# A Computed Antibody Interface on a Paenibacillus Helix-Turn-Helix Protein

The target is a helix-turn-helix domain-containing protein from Paenibacillus, and the binder is an antibody Fv. Residues are numbered sequentially along each chain shown, with H: marking the heavy chain and L: the light chain.

Target sequence: MQTDIGQPELQSLLLLMYRNFPDVVNIDQLCVMLGNISTKTAYKLLQAERIQHFKIGRIYKIPKIYIIEYLATVINGTSPSSFHTLPH

Starting design: VH: EVQLVESGGGLVQPGGSLRLSCAASGFFILFSRIHWVRQAPGKGLEWVASIHPYFGIGYYADSVKGRFTISADTSKNTAYLQMNSLRAEDTAVYYCARAKRLSVPGLGLDYWGQGTLVTVSS VL: DIQMTQSPSSLSASVGDRVTITCRASQSIKNYLAWYQQKPGKAPKLLIYSATSLQSGVPSRFSGSRSGTDFTLTISSLQPEDFATYYCQQSSGFFGGKLTFGQGTKVEIK

Every structure and every binding effect described here is computed rather than measured, and any of them may be mistaken.

## Loop H1 and its neighbors H3 and L3

The first round makes the mutation H:Leu30Val. Leu30 lies in CDR-H1, where it packs against target Ile65, a helix residue. It seems that H:Leu30Val, when placed in the working design, is unfavorable to binding by prediction, and Leu30 stays. The model gives Val30 no reliable placement, so its new contacts cannot be read. A likely reason is size: valine is smaller than leucine and offers less hydrophobic surface to Ile65.

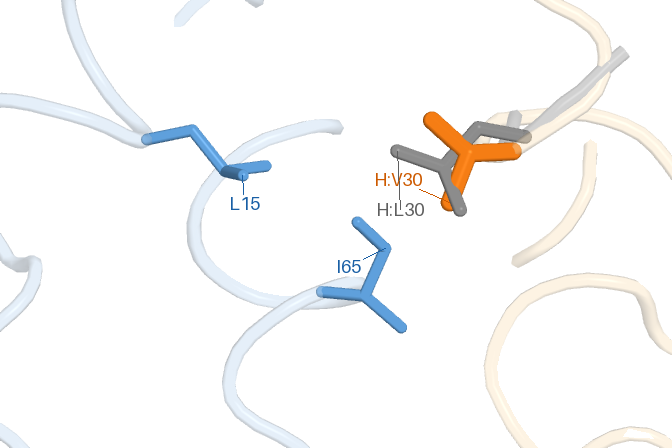
Close-up of H:Leu30Val, with the old side chain in gray, the new one in orange, and target residues Leu15 and Ile65 in blue. Each close-up shows one of several predicted models, with close polar atoms joined by dashes; the text counts only contacts that most of the models share.

The second round pairs a mutation in CDR-H3 with one in CDR-L3: H:Leu102Phe/L:Phe95Val. H:Leu102 packs on target Ile65 and Tyr66, and its backbone hydrogen-bonds to target Glu69. L:Phe95 packs on target Gln52, His53, Phe54 and Tyr66. For the H:Leu102Phe/L:Phe95Val variant, the model predicts a loss of affinity, and the working design is unchanged. Neither new side chain is placed with confidence. One chain gains bulk while the other loses it, so the round cannot say which mutation is responsible.

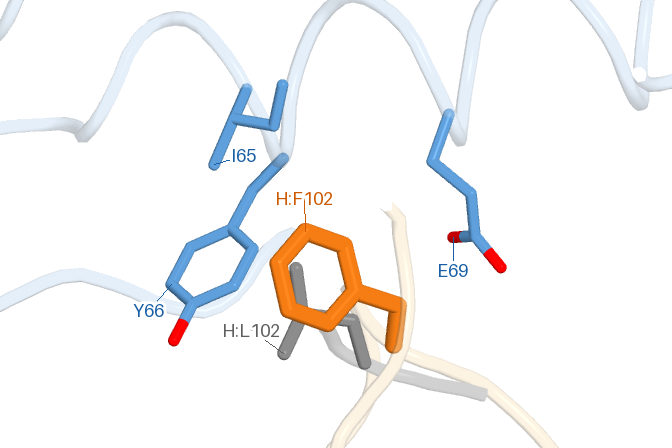
Close-up of H:Leu102Phe, with target residues Ile65, Tyr66 and Glu69.

The third round returns to CDR-H1 with H:Phe28Tyr. Phe28 packs on target Pro8, which sits in a helix. The complex between the target and the H:Phe28Tyr variant is predicted to bind about as tightly as the working design, which is kept as it was. Tyr28 still packs on Pro8. Tyrosine retains the aromatic ring, which probably explains why so little changes; the added hydroxyl finds no listed partner.

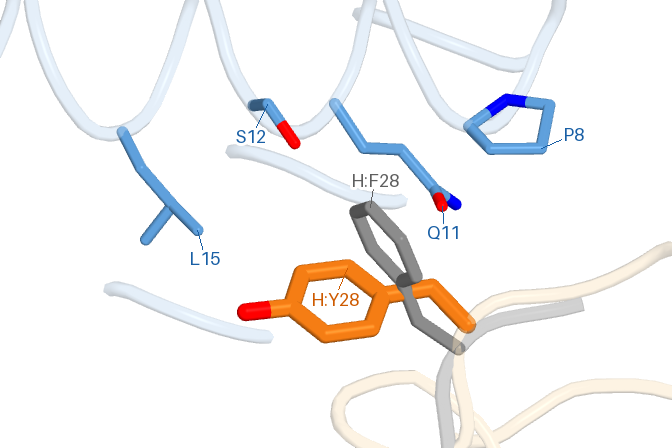
Close-up of H:Phe28Tyr, with target residues Pro8, Gln11, Ser12 and Leu15.

The fourth round combines H:Ser32Tyr/H:Arg101Thr. Ser32, in CDR-H1, has no steady contact with the target. Arg101, in CDR-H3, packs on target Glu69 and forms a salt bridge with it. Taken on its own, the pair appears to favor binding in the prediction, and both mutations are carried forward. Tyr32 now packs on target Ile5, while Thr101 still packs on Glu69 but has no charge with which to keep the salt bridge. Elsewhere, H:Phe31 gains a contact with Ile5 and H:Leu107 one with target Thr3. The new contacts near Ile5 may outweigh the lost charge pair, but the two mutations were not separated.

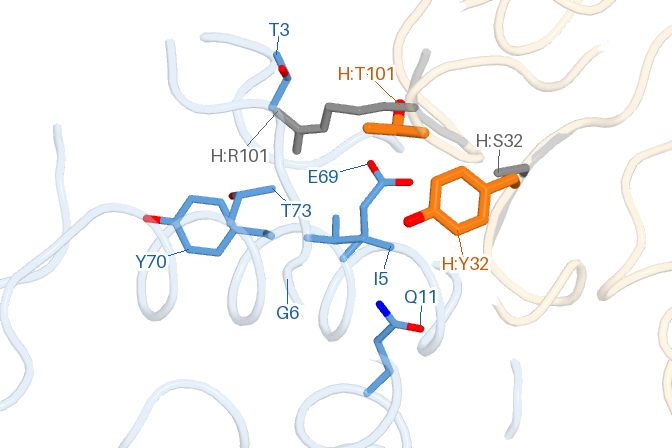
Close-up of H:Arg101Thr and H:Ser32Tyr, with target residues Thr3, Ile5, Gly6, Gln11, Glu69, Tyr70 and Thr73.

## From the Asp23 loop to Glu69

The next round joins H:Leu30Ile/H:Tyr54Leu. In the working design Leu30 makes only light contact with target Leu15 and Ile65. Tyr54, in CDR-H2, hydrogen-bonds to target Asp23, a loop residue, and packs on Asp23 and Ile65. It would seem that H:Leu30Ile/H:Tyr54Leu leaves the predicted affinity for the target much lower, and neither mutation is kept. Neither Ile30 nor Leu54 has a dependable position in the model. Leucine cannot make a side-chain hydrogen bond to Asp23, which may account for part of the loss, though the share due to Ile30 is unknown.

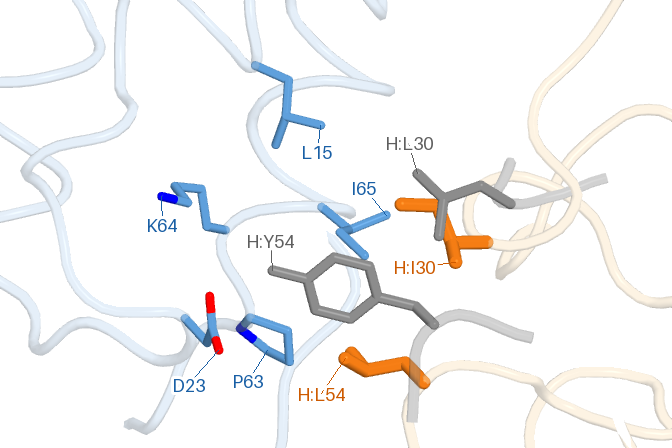
Close-up of H:Tyr54Leu and H:Leu30Ile, with target residues Leu15, Asp23, Pro63, Lys64 and Ile65.

The following round tests H:Phe31Tyr alone. Phe31, in CDR-H1, packs on target Ile5, Gln11, Leu15, Ile65 and Ile68, a largely hydrophobic set of neighbors. It seems that H:Phe31Tyr, when placed in the working design, is strongly unfavorable to binding by prediction, so Phe31 remains. Tyr31 has no trustworthy pose. The two side chains differ by a single hydroxyl, and the likely problem is that this polar group is poorly matched to so many greasy neighbors.

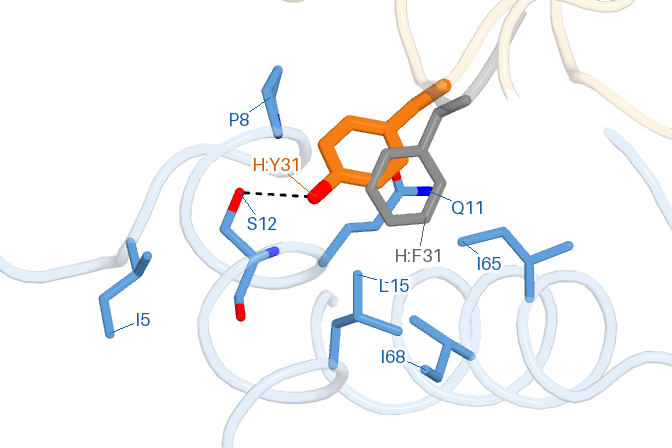
Close-up of H:Phe31Tyr, with target residues Ile5, Pro8, Gln11, Ser12, Leu15, Ile65 and Ile68.

Another round changes both H1 and H3, with H:Phe28Asp/H:Leu102Arg. Phe28 packs on target Pro8; Leu102 packs on Ile65 and Tyr66, with its backbone hydrogen-bonded to Glu69. For this variant the predicted change is a large loss of affinity, and the working design stands. The model is unsure where either new residue goes. Both mutations replace a hydrophobic side chain with a charged one, which probably suits neither Pro8 nor Ile65, but their separate effects are not resolved.

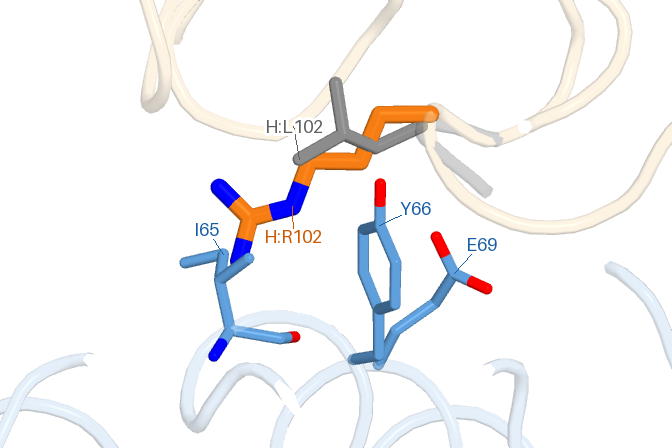
Close-up of H:Leu102Arg, the variant laid onto the earlier design's pose, with target residues Ile65, Tyr66 and Glu69.

The next round introduces H:Leu30Tyr/H:Thr101His. Leu30 lightly touches target Leu15 and Ile65, and Thr101 packs on Glu69. The complex between the target and the H:Leu30Tyr/H:Thr101His variant is predicted to bind far less tightly than the working design, so both positions revert. No firm placement emerges for Tyr30 or His101. Tyrosine is larger and more polar than leucine, which may be a poor match for Leu15 and Ile65; whether His101 also contributes is open.

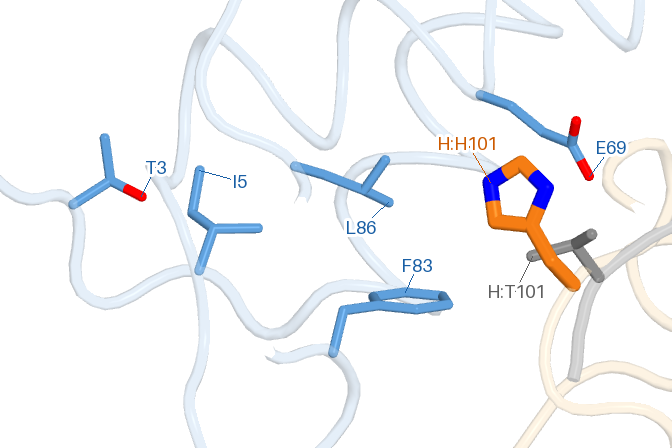
Close-up of H:Thr101His, with target residues Thr3, Ile5, Glu69, Phe83 and Leu86.

A further round applies H:Gly26Ser/H:Ser103Met. Gly26, in CDR-H1, grazes target Pro8. Ser103, in CDR-H3, packs on target Gln52 and Tyr66 and hydrogen-bonds to Glu69 through both its backbone and its side chain. Taken on its own, the pair appears to disfavor binding strongly in the prediction, and it is dropped. The poses of Ser26 and Met103 are both uncertain. Methionine is longer than serine and has no hydroxyl to offer Glu69, a plausible source of trouble, although Ser26 cannot be cleared.

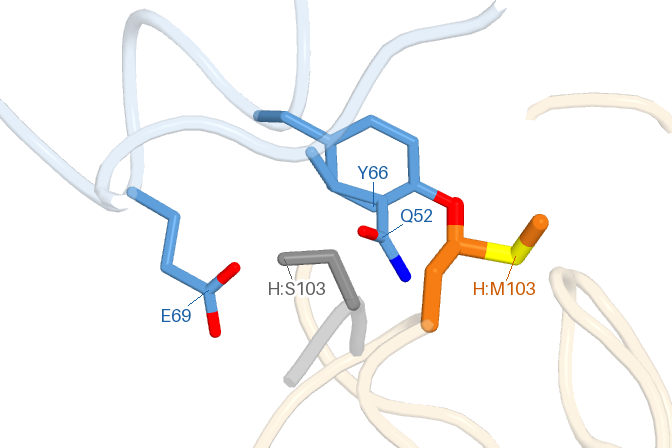
Close-up of H:Ser103Met, with target residues Gln52, Tyr66 and Glu69.

## The light-chain side and the Ser103 contact

Attention moves to CDR-L3 with L:Phe94Leu. Phe94 packs on target Phe54. It would seem that L:Phe94Leu leaves the predicted affinity about where it was, and the working design keeps Phe94. Leu94 has no steady contact with the target. The contact with Phe54 therefore seems to contribute little.

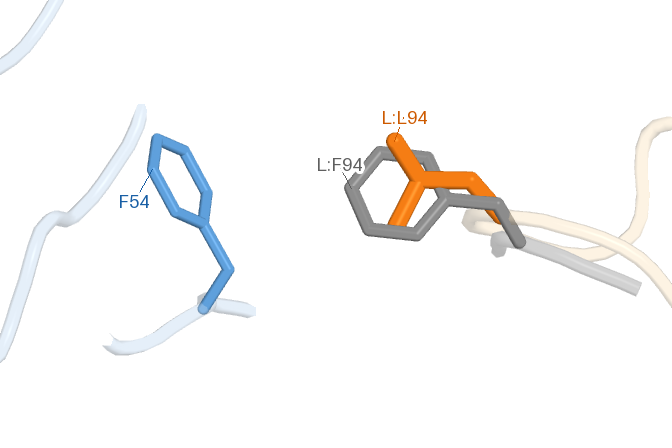
Close-up of L:Phe94Leu, with target residue Phe54.

The next round spans both chains with H:Phe31His/L:Tyr32Gln. H:Phe31 packs on target Ile5, Gln11, Leu15, Ile65 and Ile68, whereas L:Tyr32, in CDR-L1, only brushes target Glu49. It seems that H:Phe31His/L:Tyr32Gln, when placed in the working design, is strongly unfavorable to binding by prediction, and neither mutation is adopted. Both new residues lack a confident position. Histidine is more polar than phenylalanine, so it probably fits this hydrophobic patch poorly, but the light-chain mutation may share the blame.

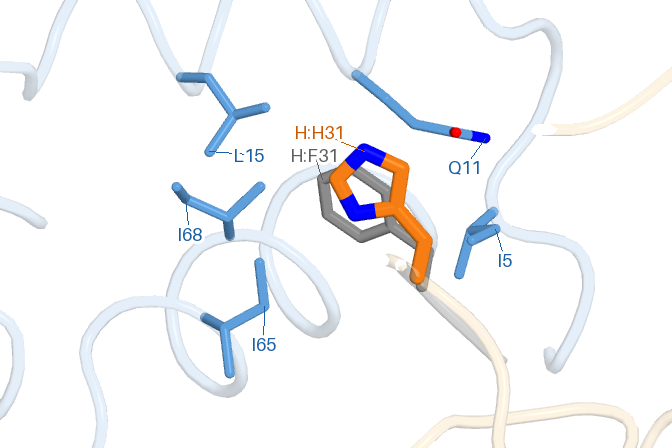
Close-up of H:Phe31His, the variant laid onto the earlier design's pose, with target residues Ile5, Gln11, Leu15, Ile65 and Ile68.

Then H:Ser103Gln is tried by itself. Ser103 packs on target Gln52 and Tyr66, and both its backbone and side chain hydrogen-bond to Glu69. For the H:Ser103Gln variant, the predicted result is a large loss of affinity, and Ser103 is retained. Here the new residue is clearly placed: Gln103 packs on Gln52, Tyr66 and Glu69, its side chain hydrogen-bonds to Glu69 and to the backbone of Gln52 and Tyr66, and H:Thr101 and H:Val104 pick up target Thr3 and Met1. What disappears is the backbone hydrogen bond to Glu69, along with L:Phe95's contact with His53. The longer side chain may disturb a close fit, at a cost the added contacts do not repay.

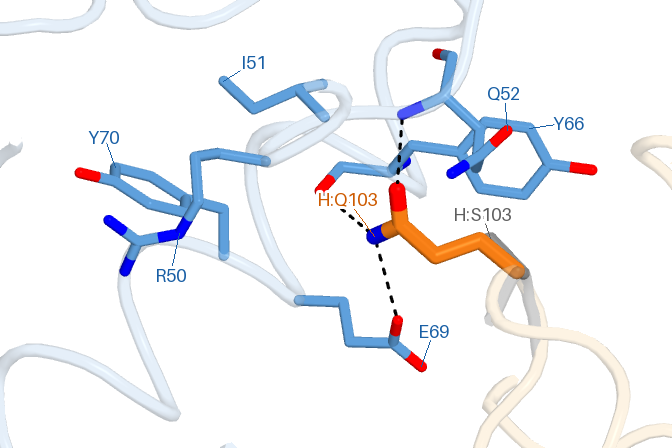
Close-up of H:Ser103Gln, with target residues Arg50, Ile51, Gln52, Tyr66, Glu69 and Tyr70.

The next round makes two CDR-L3 mutations, L:Ser92Gly/L:Phe95Ile. Ser92 has no steady target contact; Phe95 packs on target Gln52, His53 and Tyr66. The complex between the target and the L:Ser92Gly/L:Phe95Ile variant is predicted to bind more tightly than the working design, and both mutations are carried forward. Yet neither Gly92 nor Ile95 steadily touches the target, and packing is also lost between H:His52 and Tyr66, H:Thr101 and Glu69, and H:Leu107 and Thr3. The contacts do not explain this gain, nor do they show which mutation matters.

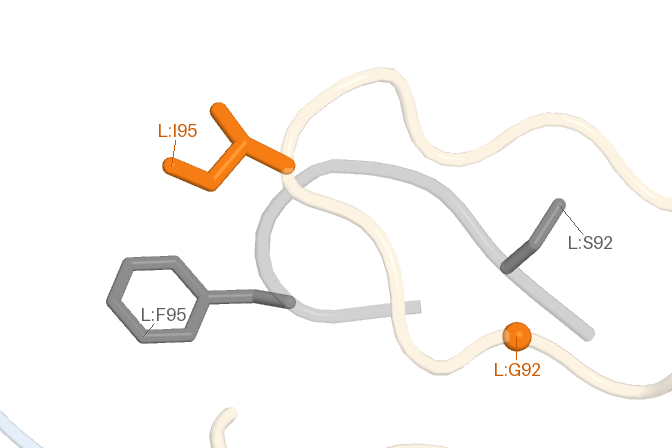
Close-up of L:Phe95Ile and L:Ser92Gly, the old binder laid onto the new pose, with no target residue close enough to be drawn.

## Loops H1, H2 and H3 around Pro8, Asp23 and Glu69

Position 28 of CDR-H1 changes again, through H:Phe28Ile. Phe28 now packs on target Pro8 and Gln11. Taken on its own, H:Phe28Ile appears to favor binding in the prediction, and Ile28 enters the working design. It packs on Pro8 but no longer on Gln11. Isoleucine keeps a hydrophobic surface against Pro8, though the contacts alone do not show why it should surpass phenylalanine.

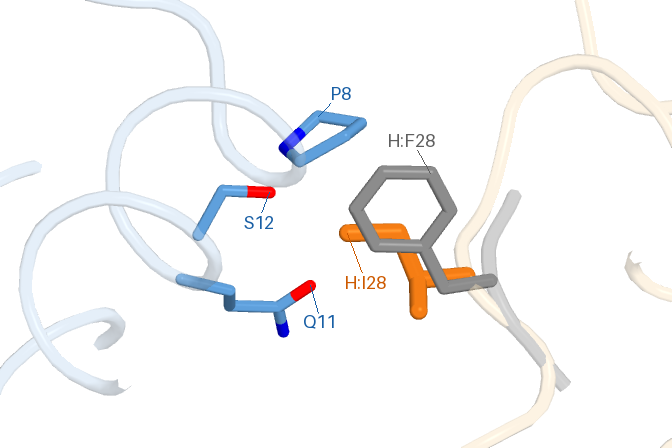
Close-up of H:Phe28Ile, with target residues Pro8, Gln11 and Ser12.

The next round combines H:Tyr54Phe/H:Ser103Arg. Tyr54 hydrogen-bonds to target Asp23 and packs on Asp23 and Ile65; Ser103 packs on Gln52 and Tyr66 and bonds to Glu69 through backbone and side chain. It would seem that H:Tyr54Phe/H:Ser103Arg leaves the predicted affinity far lower, and the working design is unaltered. Phe54 keeps the packing but loses the hydrogen bond. Arg103 packs on Gln52, Tyr66 and Glu69 and gains a salt bridge with Glu69, while the backbone hydrogen bonds from positions 102 and 103 to Glu69 vanish, as does H:Val104's contact with Gln52. H:Ile28 gains target Ser12. The bulk of arginine and the missing tyrosine hydroxyl are both plausible causes, and the round does not separate them.

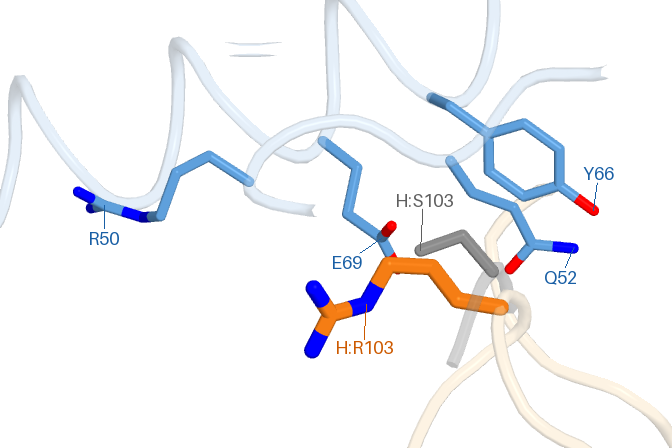
Close-up of H:Ser103Arg, with target residues Arg50, Gln52, Tyr66 and Glu69.

Another round pairs H:Tyr32Asn/H:Phe55His. Tyr32 now touches only target Gln11, and lightly. Phe55, in CDR-H2, packs on target Val24, in a loop, and Pro63, in a strand. It seems that H:Tyr32Asn/H:Phe55His, when placed in the working design, is strongly unfavorable to binding by prediction, so both original residues stay. Neither replacement is modelled with confidence. Histidine is more polar than phenylalanine and probably suits Val24 and Pro63 less well, but the effect of Asn32 is not isolated.

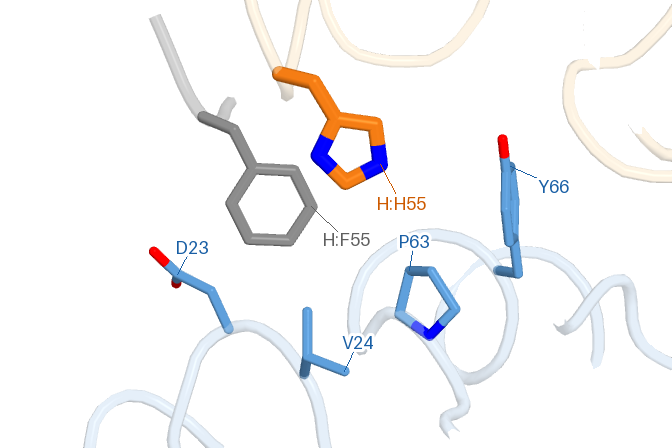
Close-up of H:Phe55His, with target residues Asp23, Val24, Pro63 and Tyr66.

## The resulting complex

The best design is the one reached with H:Phe28Ile. It also carries H:Ser32Tyr, H:Arg101Thr, L:Ser92Gly and L:Phe95Ile, and its predicted binding is far better than that of the starting design.

Final design: VH: EVQLVESGGGLVQPGGSLRLSCAASGFIILFYRIHWVRQAPGKGLEWVASIHPYFGIGYYADSVKGRFTISADTSKNTAYLQMNSLRAEDTAVYYCARAKTLSVPGLGLDYWGQGTLVTVSS VL: DIQMTQSPSSLSASVGDRVTITCRASQSIKNYLAWYQQKPGKAPKLLIYSATSLQSGVPSRFSGSRSGTDFTLTISSLQPEDFATYYCQQSGGFIGGKLTFGQGTKVEIK

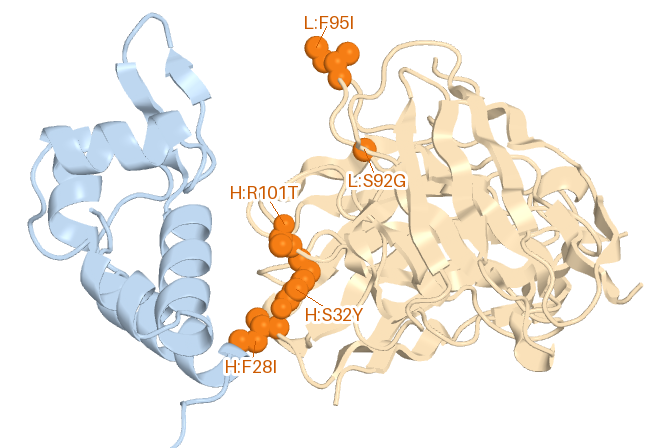
The whole final complex, with the target in pale blue, the binder in pale orange, and the side chains that differ from the start as orange spheres.

## What this target wants from a binder

The predictions favor a heavy chain that lays hydrophobic side chains along the target's helices and keeps a few polar contacts at the edges. Phe31 is the clearest requirement: adding only a hydroxyl is predicted to be very costly, and histidine fares badly too, though in a pair. Leu30 is also favored against Leu15 and Ile65, since valine alone lowers predicted affinity and isoleucine and tyrosine appear only in failing pairs. Position 28, facing Pro8, is more tolerant: isoleucine is preferred, phenylalanine and tyrosine are about equal, and aspartate occurs in a pair with a large predicted loss.

In CDR-H3, a small serine at 103 is favored beside Glu69. Glutamine alone is strongly disfavored, and methionine and arginine both appear in poor pairs, so long side chains are best avoided there even when they add contacts. Leu102 is worth keeping against Ile65 and Tyr66, though its replacements were tested only in pairs. The same doubt applies to Tyr54, with its hydrogen bond to Asp23, and to Phe55, which covers Val24 and Pro63.

A salt bridge to Glu69 does not seem essential: Arg101 gives way to threonine in a favorable pair with Tyr32, and a new salt bridge from Arg103 accompanies a large predicted loss. The light chain appears to matter less through direct contact. Leucine at 94 changes little, and Gly92 with Ile95 is favored despite touching less of the target. Counting contacts is therefore a poor guide here; the predictions reward hydrophobic side chains that match the helices, and a compact residue beside Glu69.